Scientist: The target is the flagellar protein FliJ from Fusibacter, and the site is a mostly helical surface with an adjoining loop. The binder is a nanobody, numbered sequentially along its chain.

Target sequence: MRLDQEEKLKNDLARRVQKRQAILDKMERLKEDLETYSGWVQEGLINGRRMDYREIDQGKKYYRKHIQDLKHALRQAEAEIEHAKAILIEAMKERKVMEKLKENDFQNYIEAFNIADAKVIEEIVNYKNNKKDGDE

Starting nanobody: EVQLVESGGGLVQPGGSLRLSCAASDYTFSTYSMGWYRQAPGKGREFVAAIMRFGVTLYADSVKGRFTISRDNSKNTVYLQMNSLRAEDTAVYYCAALRTGGGAKFYWGQGTQVTVSS

In silico complex, binder last:
Amino acid sequence: MRLDQEEKLKNDLARRVQKRQAILDKMERLKEDLETYSGWVQEGLINGRRMDYREIDQGKKYYRKHIQDLKHALRQAEAEIEHAKAILIEAMKERKVMEKLKENDFQNYIEAFNIADAKVIEEIVNYKNNKKDGDE
Amino acid sequence: EVQLVESGGGLVQPGGSLRLSCAASDYTFSTYSMGWYRQAPGKGREFVAAIMRFGVTLYADSVKGRFTISRDNSKNTVYLQMNSLRAEDTAVYYCAALRTGGGAKFYWGQGTQVTVSS
């Protein structure tokens, strides 16, 4: 069960990392599109063409706003990754602690068995020694 | 290299409408910004309209309000809806494609004739 829980947490983390990557990919595509938009504007102006500067400003604002929105989403996605990492790390630590406790419990059992076994052997030895002396 | 094929040109009366289409041969069509230019006899090439990958549009002042550029990435096609046509819109219209800014090469179609005459 704890290993199954760890696997679920690892899968959850992977999904969150994929979400972060999708945001980064979209940001890059938007930045490339803004660069291309600027190229079309420059080409349109070079040949003395009349261009509506309000429309150009609105187009640039569209890109800036959406890129800024994605920056906010990226920060949220990164926070979710850090939270998911912390949960997974704690689950791994708990498993390792339980594994060490089970090992310690086994060693304690063996030590108790060895002590009890030694006492039984001691009683047998003492009985034989006492019987031998008594026979005498 | 992308190949562009325009269609939809023709003869139309002033005040009429035409819809131009430009089909692209490149399966990566969605990575291109697309546009239209026009050239009247004896004149230089004139920017008409462009549409970016994310749908942002840009129009020359002379066609704003009358022309609408759009794209359908599932059909690898860009359109130019031309309304309220005037004699000065008479030209060969060229489809253009541009991938990635900053020195990216423009690709051109062969052109389609639009004639606005009584």

Colleague: All the structures and binding effects we discuss are computed rather than measured.

Scientist: In the binder's CDR2, R53 forms a salt bridge with target E32, rests against D33 and makes a backbone hydrogen bond to it. Is this binder improved by R53G?

Colleague: It appears so in the predictions, and it becomes the reference, our best design so far. Glycine keeps only the backbone bond to target D33, which suggests the arginine side chain is dispensable despite its salt bridge.

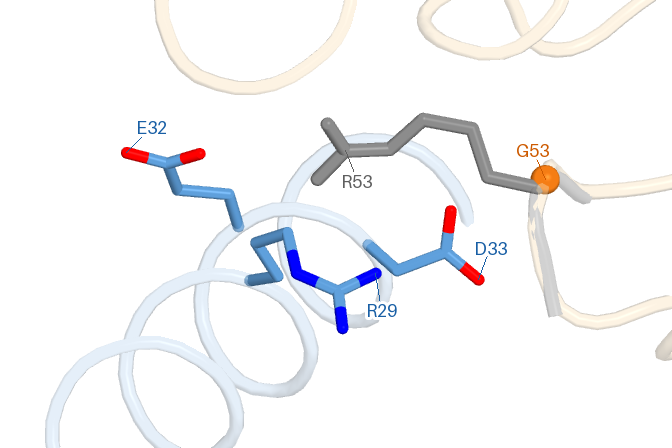
R53G near target R29, E32 and D33, with the old side chain gray, the new residue orange and target residues blue. Only one of the repeated predictions is pictured each time, with dashes for its possible hydrogen bonds; only those that persist from model to model count as bonds in the text.

Scientist: L98, in CDR3, touches target T36 and W40. Would L98F make the binder better?

Colleague: Probably not; predicted binding looks worse, so leucine stays. F98 keeps target T36 but loses W40, and binder S33 loses its hold on W40 too. The rigid ring may fit poorly among its present neighbours.

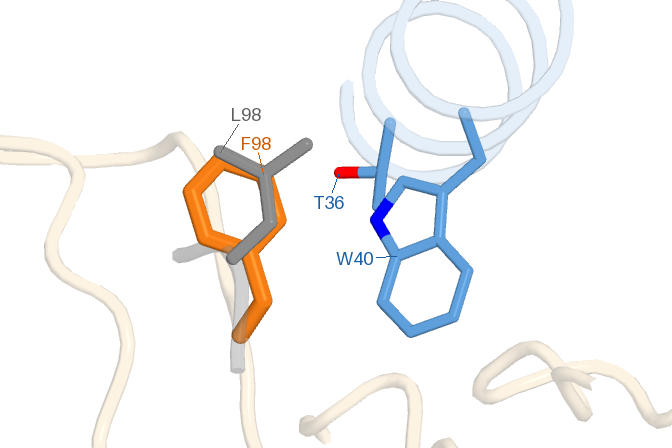
L98F beside target T36 and W40.

Scientist: The next step pairs L98Y, at that same leucine, with G101L, at a CDR3 glycine that grazes target E32. Could the pair weaken the interaction?

Colleague: Unlikely; it is expected to stay similar, and neither mutation is kept. Y98 touches target T36 and W40 as leucine does, while L101 still hardly reaches E32, so the extra bulk seems to add little.

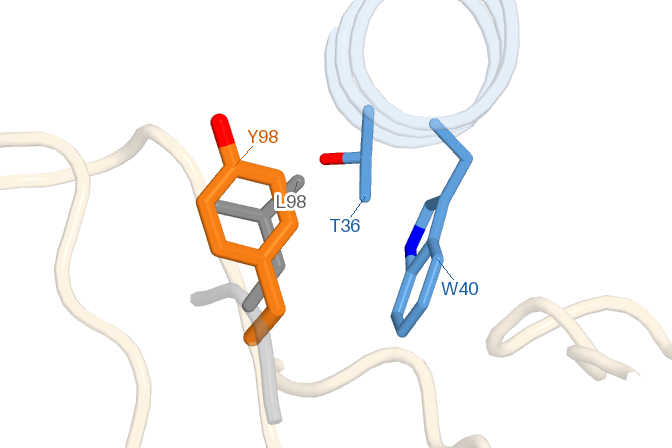
L98Y beside target T36 and W40.

Scientist: F106, also in CDR3, lies against target W40 and E43. Does the F106W variant outperform the reference at binding?

Colleague: Yes, it is predicted to, and it becomes the reference. Tryptophan has the same partners, so the contacts alone don't explain the gain, though its larger ring may cover them more fully.

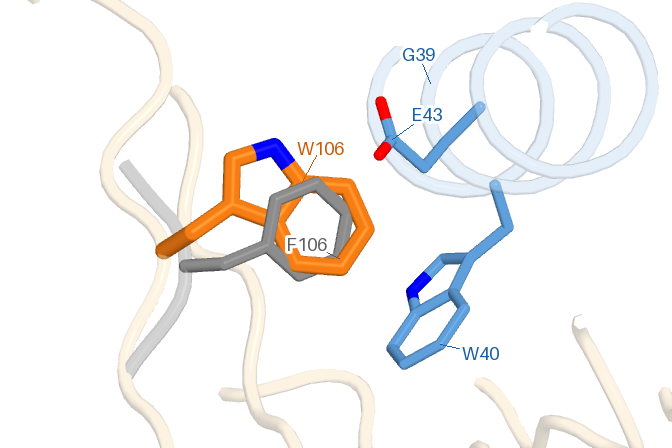
F106W with target G39, W40 and E43.

Scientist: A50, in CDR2, touches target W40. I need a binder at least as good as the reference. Does A50N clear that bar?

Colleague: No, its predicted binding falls short, so alanine stays. N50 still meets target W40, but binder S33 no longer packs there, and binder E46 loses a salt bridge to target R49. A larger, polar amide may be awkward to bury beside the tryptophan.

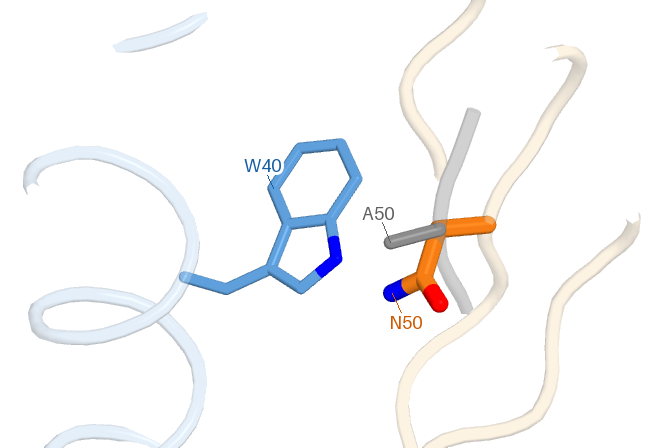
A50N beside target W40.

Scientist: S33, in CDR1, sits against target W40 and hydrogen-bonds to it. Does S33G leave binding unchanged?

Colleague: No, computed binding goes up, and the mutation is carried forward. G33 only brushes target T36 and W40, and binder L58 loses contact with target Y37. Those losses don't explain a gain; perhaps removing the side chain gives target W40 room to settle.

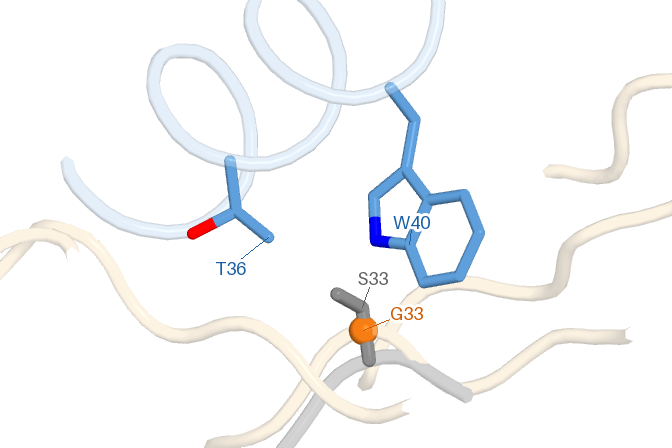
S33G near target T36 and W40.

Scientist: M52, in CDR2, nestles among target T36, Y37 and W40. Is the binder improved by M52F?

Colleague: It appears not; predicted binding worsens, and methionine stays. F52 keeps those partners, but binder L58 loses target W40, and binder D61 stops packing against target R50. A flexible chain probably fits this space with less disturbance than a ring.

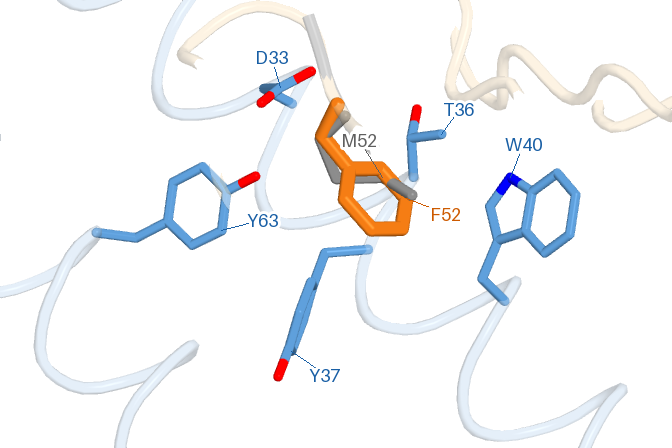
M52F among target D33, T36, Y37, W40 and Y63.

Scientist: F54, in CDR2, lies across target K26, R29, L30 and D33, with a backbone hydrogen bond to D33. Would F54P make the binder better?

Colleague: Probably not; modelled binding looks worse, and the reference stands. Proline touches target Y62 and Y63 instead, and binder positions 53 and 54 both lose their backbone bonds to target D33. Losing the aromatic ring likely hurts, and proline, which lacks a backbone NH, may also reshape the loop.

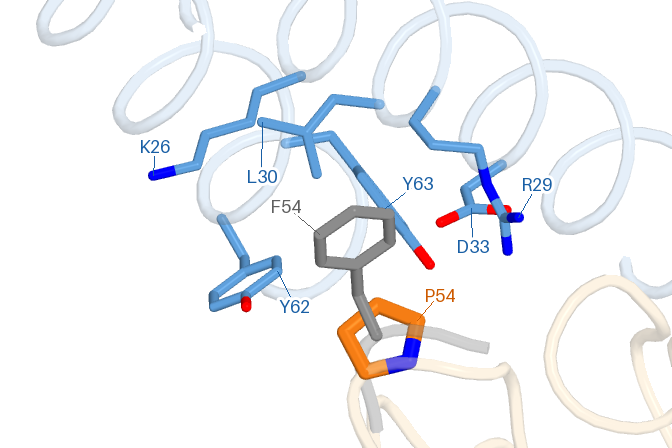
F54P with target K26, R29, L30, D33, Y62 and Y63.

Scientist: G35, in CDR1, scarcely reaches target W40. Could G35Y weaken the interaction?

Colleague: Yes, it is predicted to weaken it, so glycine stays. Y35 lies against target W40, but binder Y37 and A50 stop packing there, although Y37 gains a hydrogen bond to it. The new ring seems to displace existing contacts.

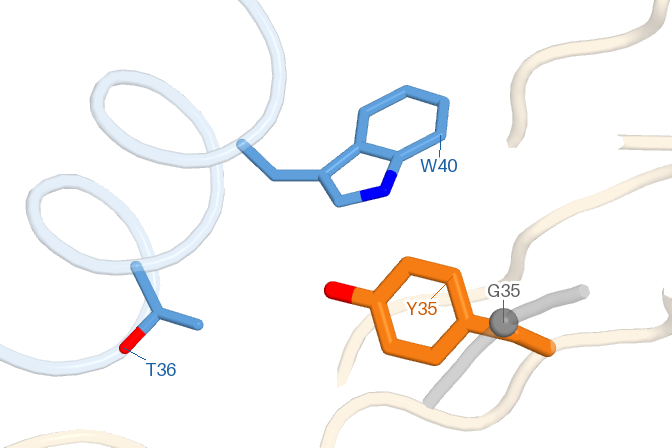
G35Y near target T36 and W40.

Scientist: This step combines A50Y, at the alanine beside target W40, with F54D, at the ring covering target K26, R29, L30 and D33. Does the variant outperform the reference?

Colleague: No, it is predicted to underperform by a wide margin and is dropped. It cannot be placed reliably on the target, so its contacts are unknown. Tyrosine might crowd target W40, and aspartate gives up the ring and might be repelled by target D33, but the two effects can't be separated.

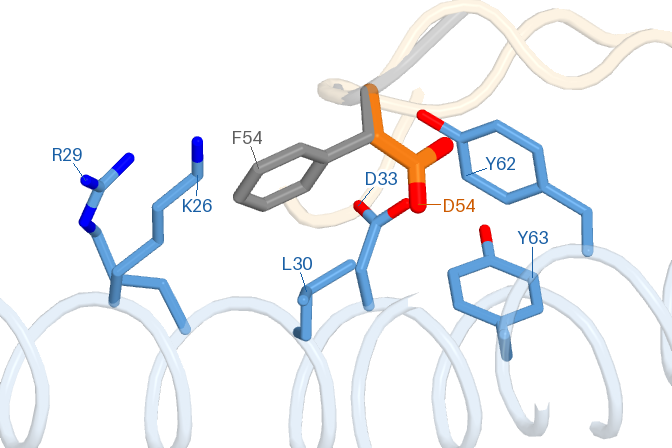
F54D, with the variant laid onto the earlier design's pose, near target K26, R29, L30, D33, Y62 and Y63.

Scientist: F54T replaces that same ring, with no other mutation. Is it at least as good as the reference?

Colleague: No, predicted binding falls far short, and F54 stays. Threonine keeps the contact and backbone bond with target D33 and adds hydrogen bonds to D33 and Y63, but loses K26, R29 and L30. Polar bonds apparently cannot replace the ring's broad coverage.

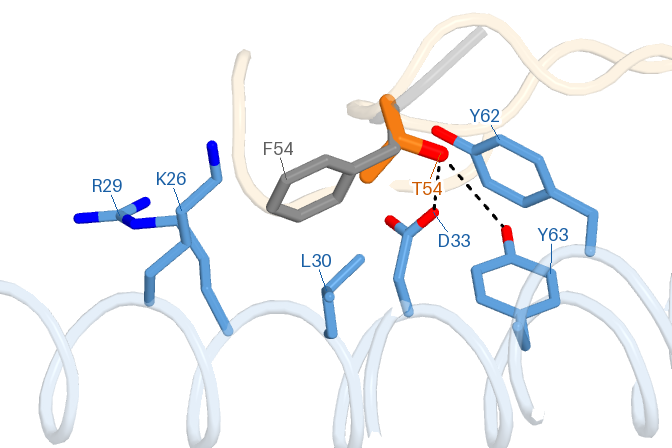
F54T with target K26, R29, L30, D33, Y62 and Y63.

Scientist: L58, in CDR2, contacts target W40, V41 and M51, while binder L98 now touches target T36, G39 and W40. Do L58M and L98Y together leave binding unchanged?

Colleague: No, predicted binding goes up, and both enter the reference. M58 trades target M51 for Y37, and Y98 keeps leucine's partners. Binder Y37 gains a hydrogen bond to target E43 and binder T100 reaches target E32, though binder D61 loses its backbone bond to target R50. Methionine's flexibility may help, but neither mutation is tested alone, so the credit goes to the pair.

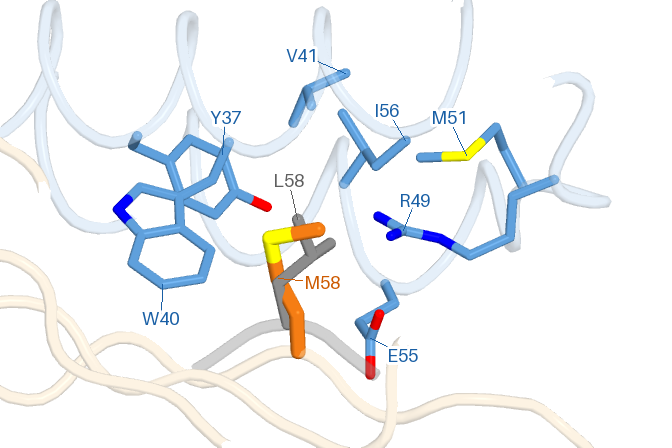
L58M with target Y37, W40, V41, R49, M51, E55 and I56.

Scientist: Binder Y98 now rests on target T36, G39 and W40. Is the binder improved by Y98F?

Colleague: It appears not; computed binding is about the same, so tyrosine stays. F98 loses target T36, keeps G39 and W40, and adds a backbone hydrogen bond to W40. The hydroxyl seems dispensable here. Given the earlier L98F result, phenylalanine's fit probably depends on the surrounding residues.

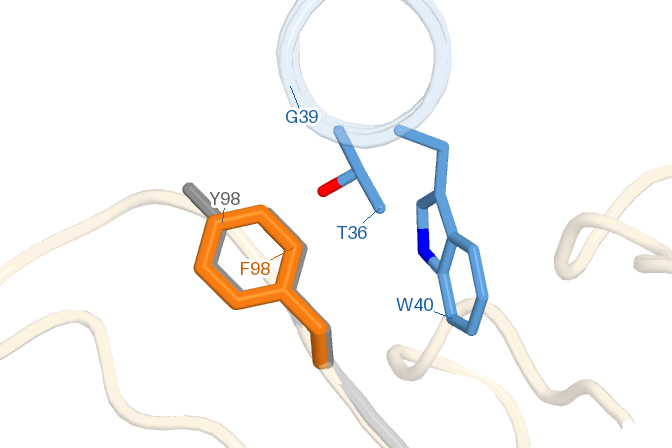
Y98F beside target T36, G39 and W40.

Scientist: Back at binder G35, which only skims target W40, would G35L make the binder better?

Colleague: Probably not; predicted binding looks worse, and glycine stays. Leucine reaches target W40, but binder Y37 loses its contacts with target W40 and E43. As with tyrosine, bulk here seems to push that framework residue aside.

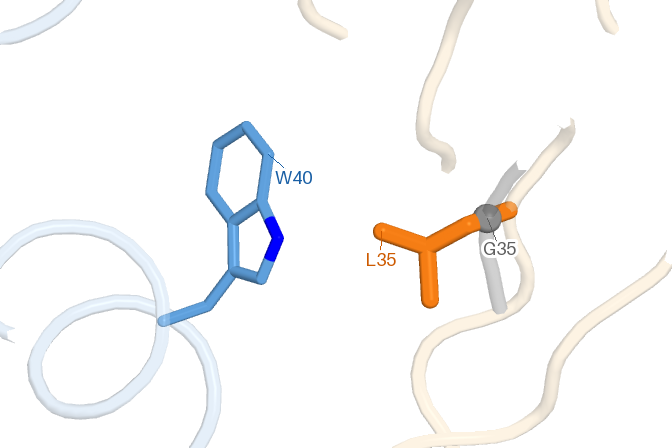
G35L beside target W40.

Scientist: T31, in CDR1, grazes target T36, and binder M52 sits among target T36, Y37 and W40. Could T31H with M52E weaken the interaction?

Colleague: Yes, it is expected to weaken it greatly, and neither is kept. H31 touches target R29 and hydrogen-bonds to E32. E52 hydrogen-bonds to target T36, W40 and the Y37 backbone, but lies close to the negative D33. Binder T100 also loses its backbone bond to target T36. Burying a carboxylate near another is a plausible cause, though this step doesn't isolate it.

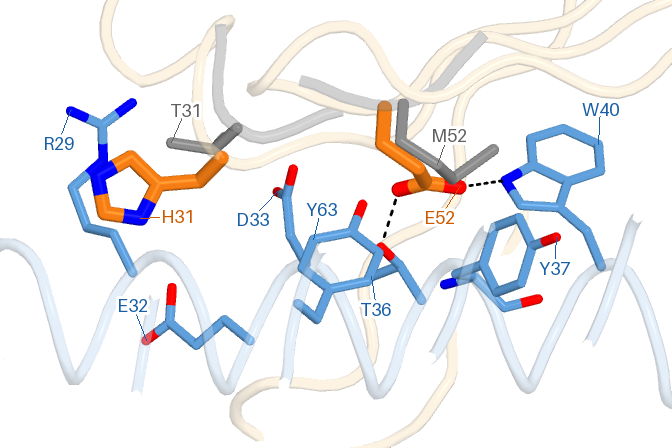
M52E and T31H with target R29, E32, D33, T36, Y37, W40 and Y63.

Scientist: Which design is best overall?

Colleague: The one carrying S33G, R53G, L58M, L98Y and F106W. It is predicted to bind far better than the starting nanobody, and its interface is modelled with confidence.

Final nanobody: EVQLVESGGGLVQPGGSLRLSCAASDYTFSTYGMGWYRQAPGKGREFVAAIMGFGVTMYADSVKGRFTISRDNSKNTVYLQMNSLRAEDTAVYYCAAYRTGGGAKWYWGQGTQVTVSS

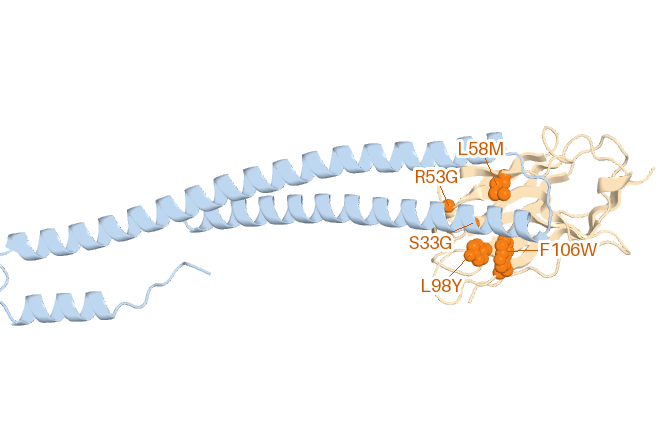
The whole final complex, with the target pale blue, the binder pale orange and side chains that differ from the start as orange spheres.

Scientist: So what does this target want from a binder?

Colleague: The predictions favor a roomy, largely hydrophobic pocket around target W40. The binder builds it from framework Y37 and F47, flexible methionines at 52 and 58, tryptophan at 106, and tyrosine at 98, where phenylalanine does about as well in the final setting. Small residues appear to leave the space W40 needs: glycine at 33 and 35, and alanine at 50.

They also favor binder G53 and F54, whose backbones bond to target D33 while the ring covers target K26, R29 and L30. Around the edges, binder V56 meets target Y37, Y62 and Y63, and binder D61 and K64 form salt bridges with target R50 and D52, though no step tests these positions.

They argue against bulk at binder 35, a larger or polar residue at 50, a rigid ring or probably a negative charge at 52, and giving up the aromatic ring at 54. On this surface, added hydrogen bonds are not predicted to make up for lost or crowded packing.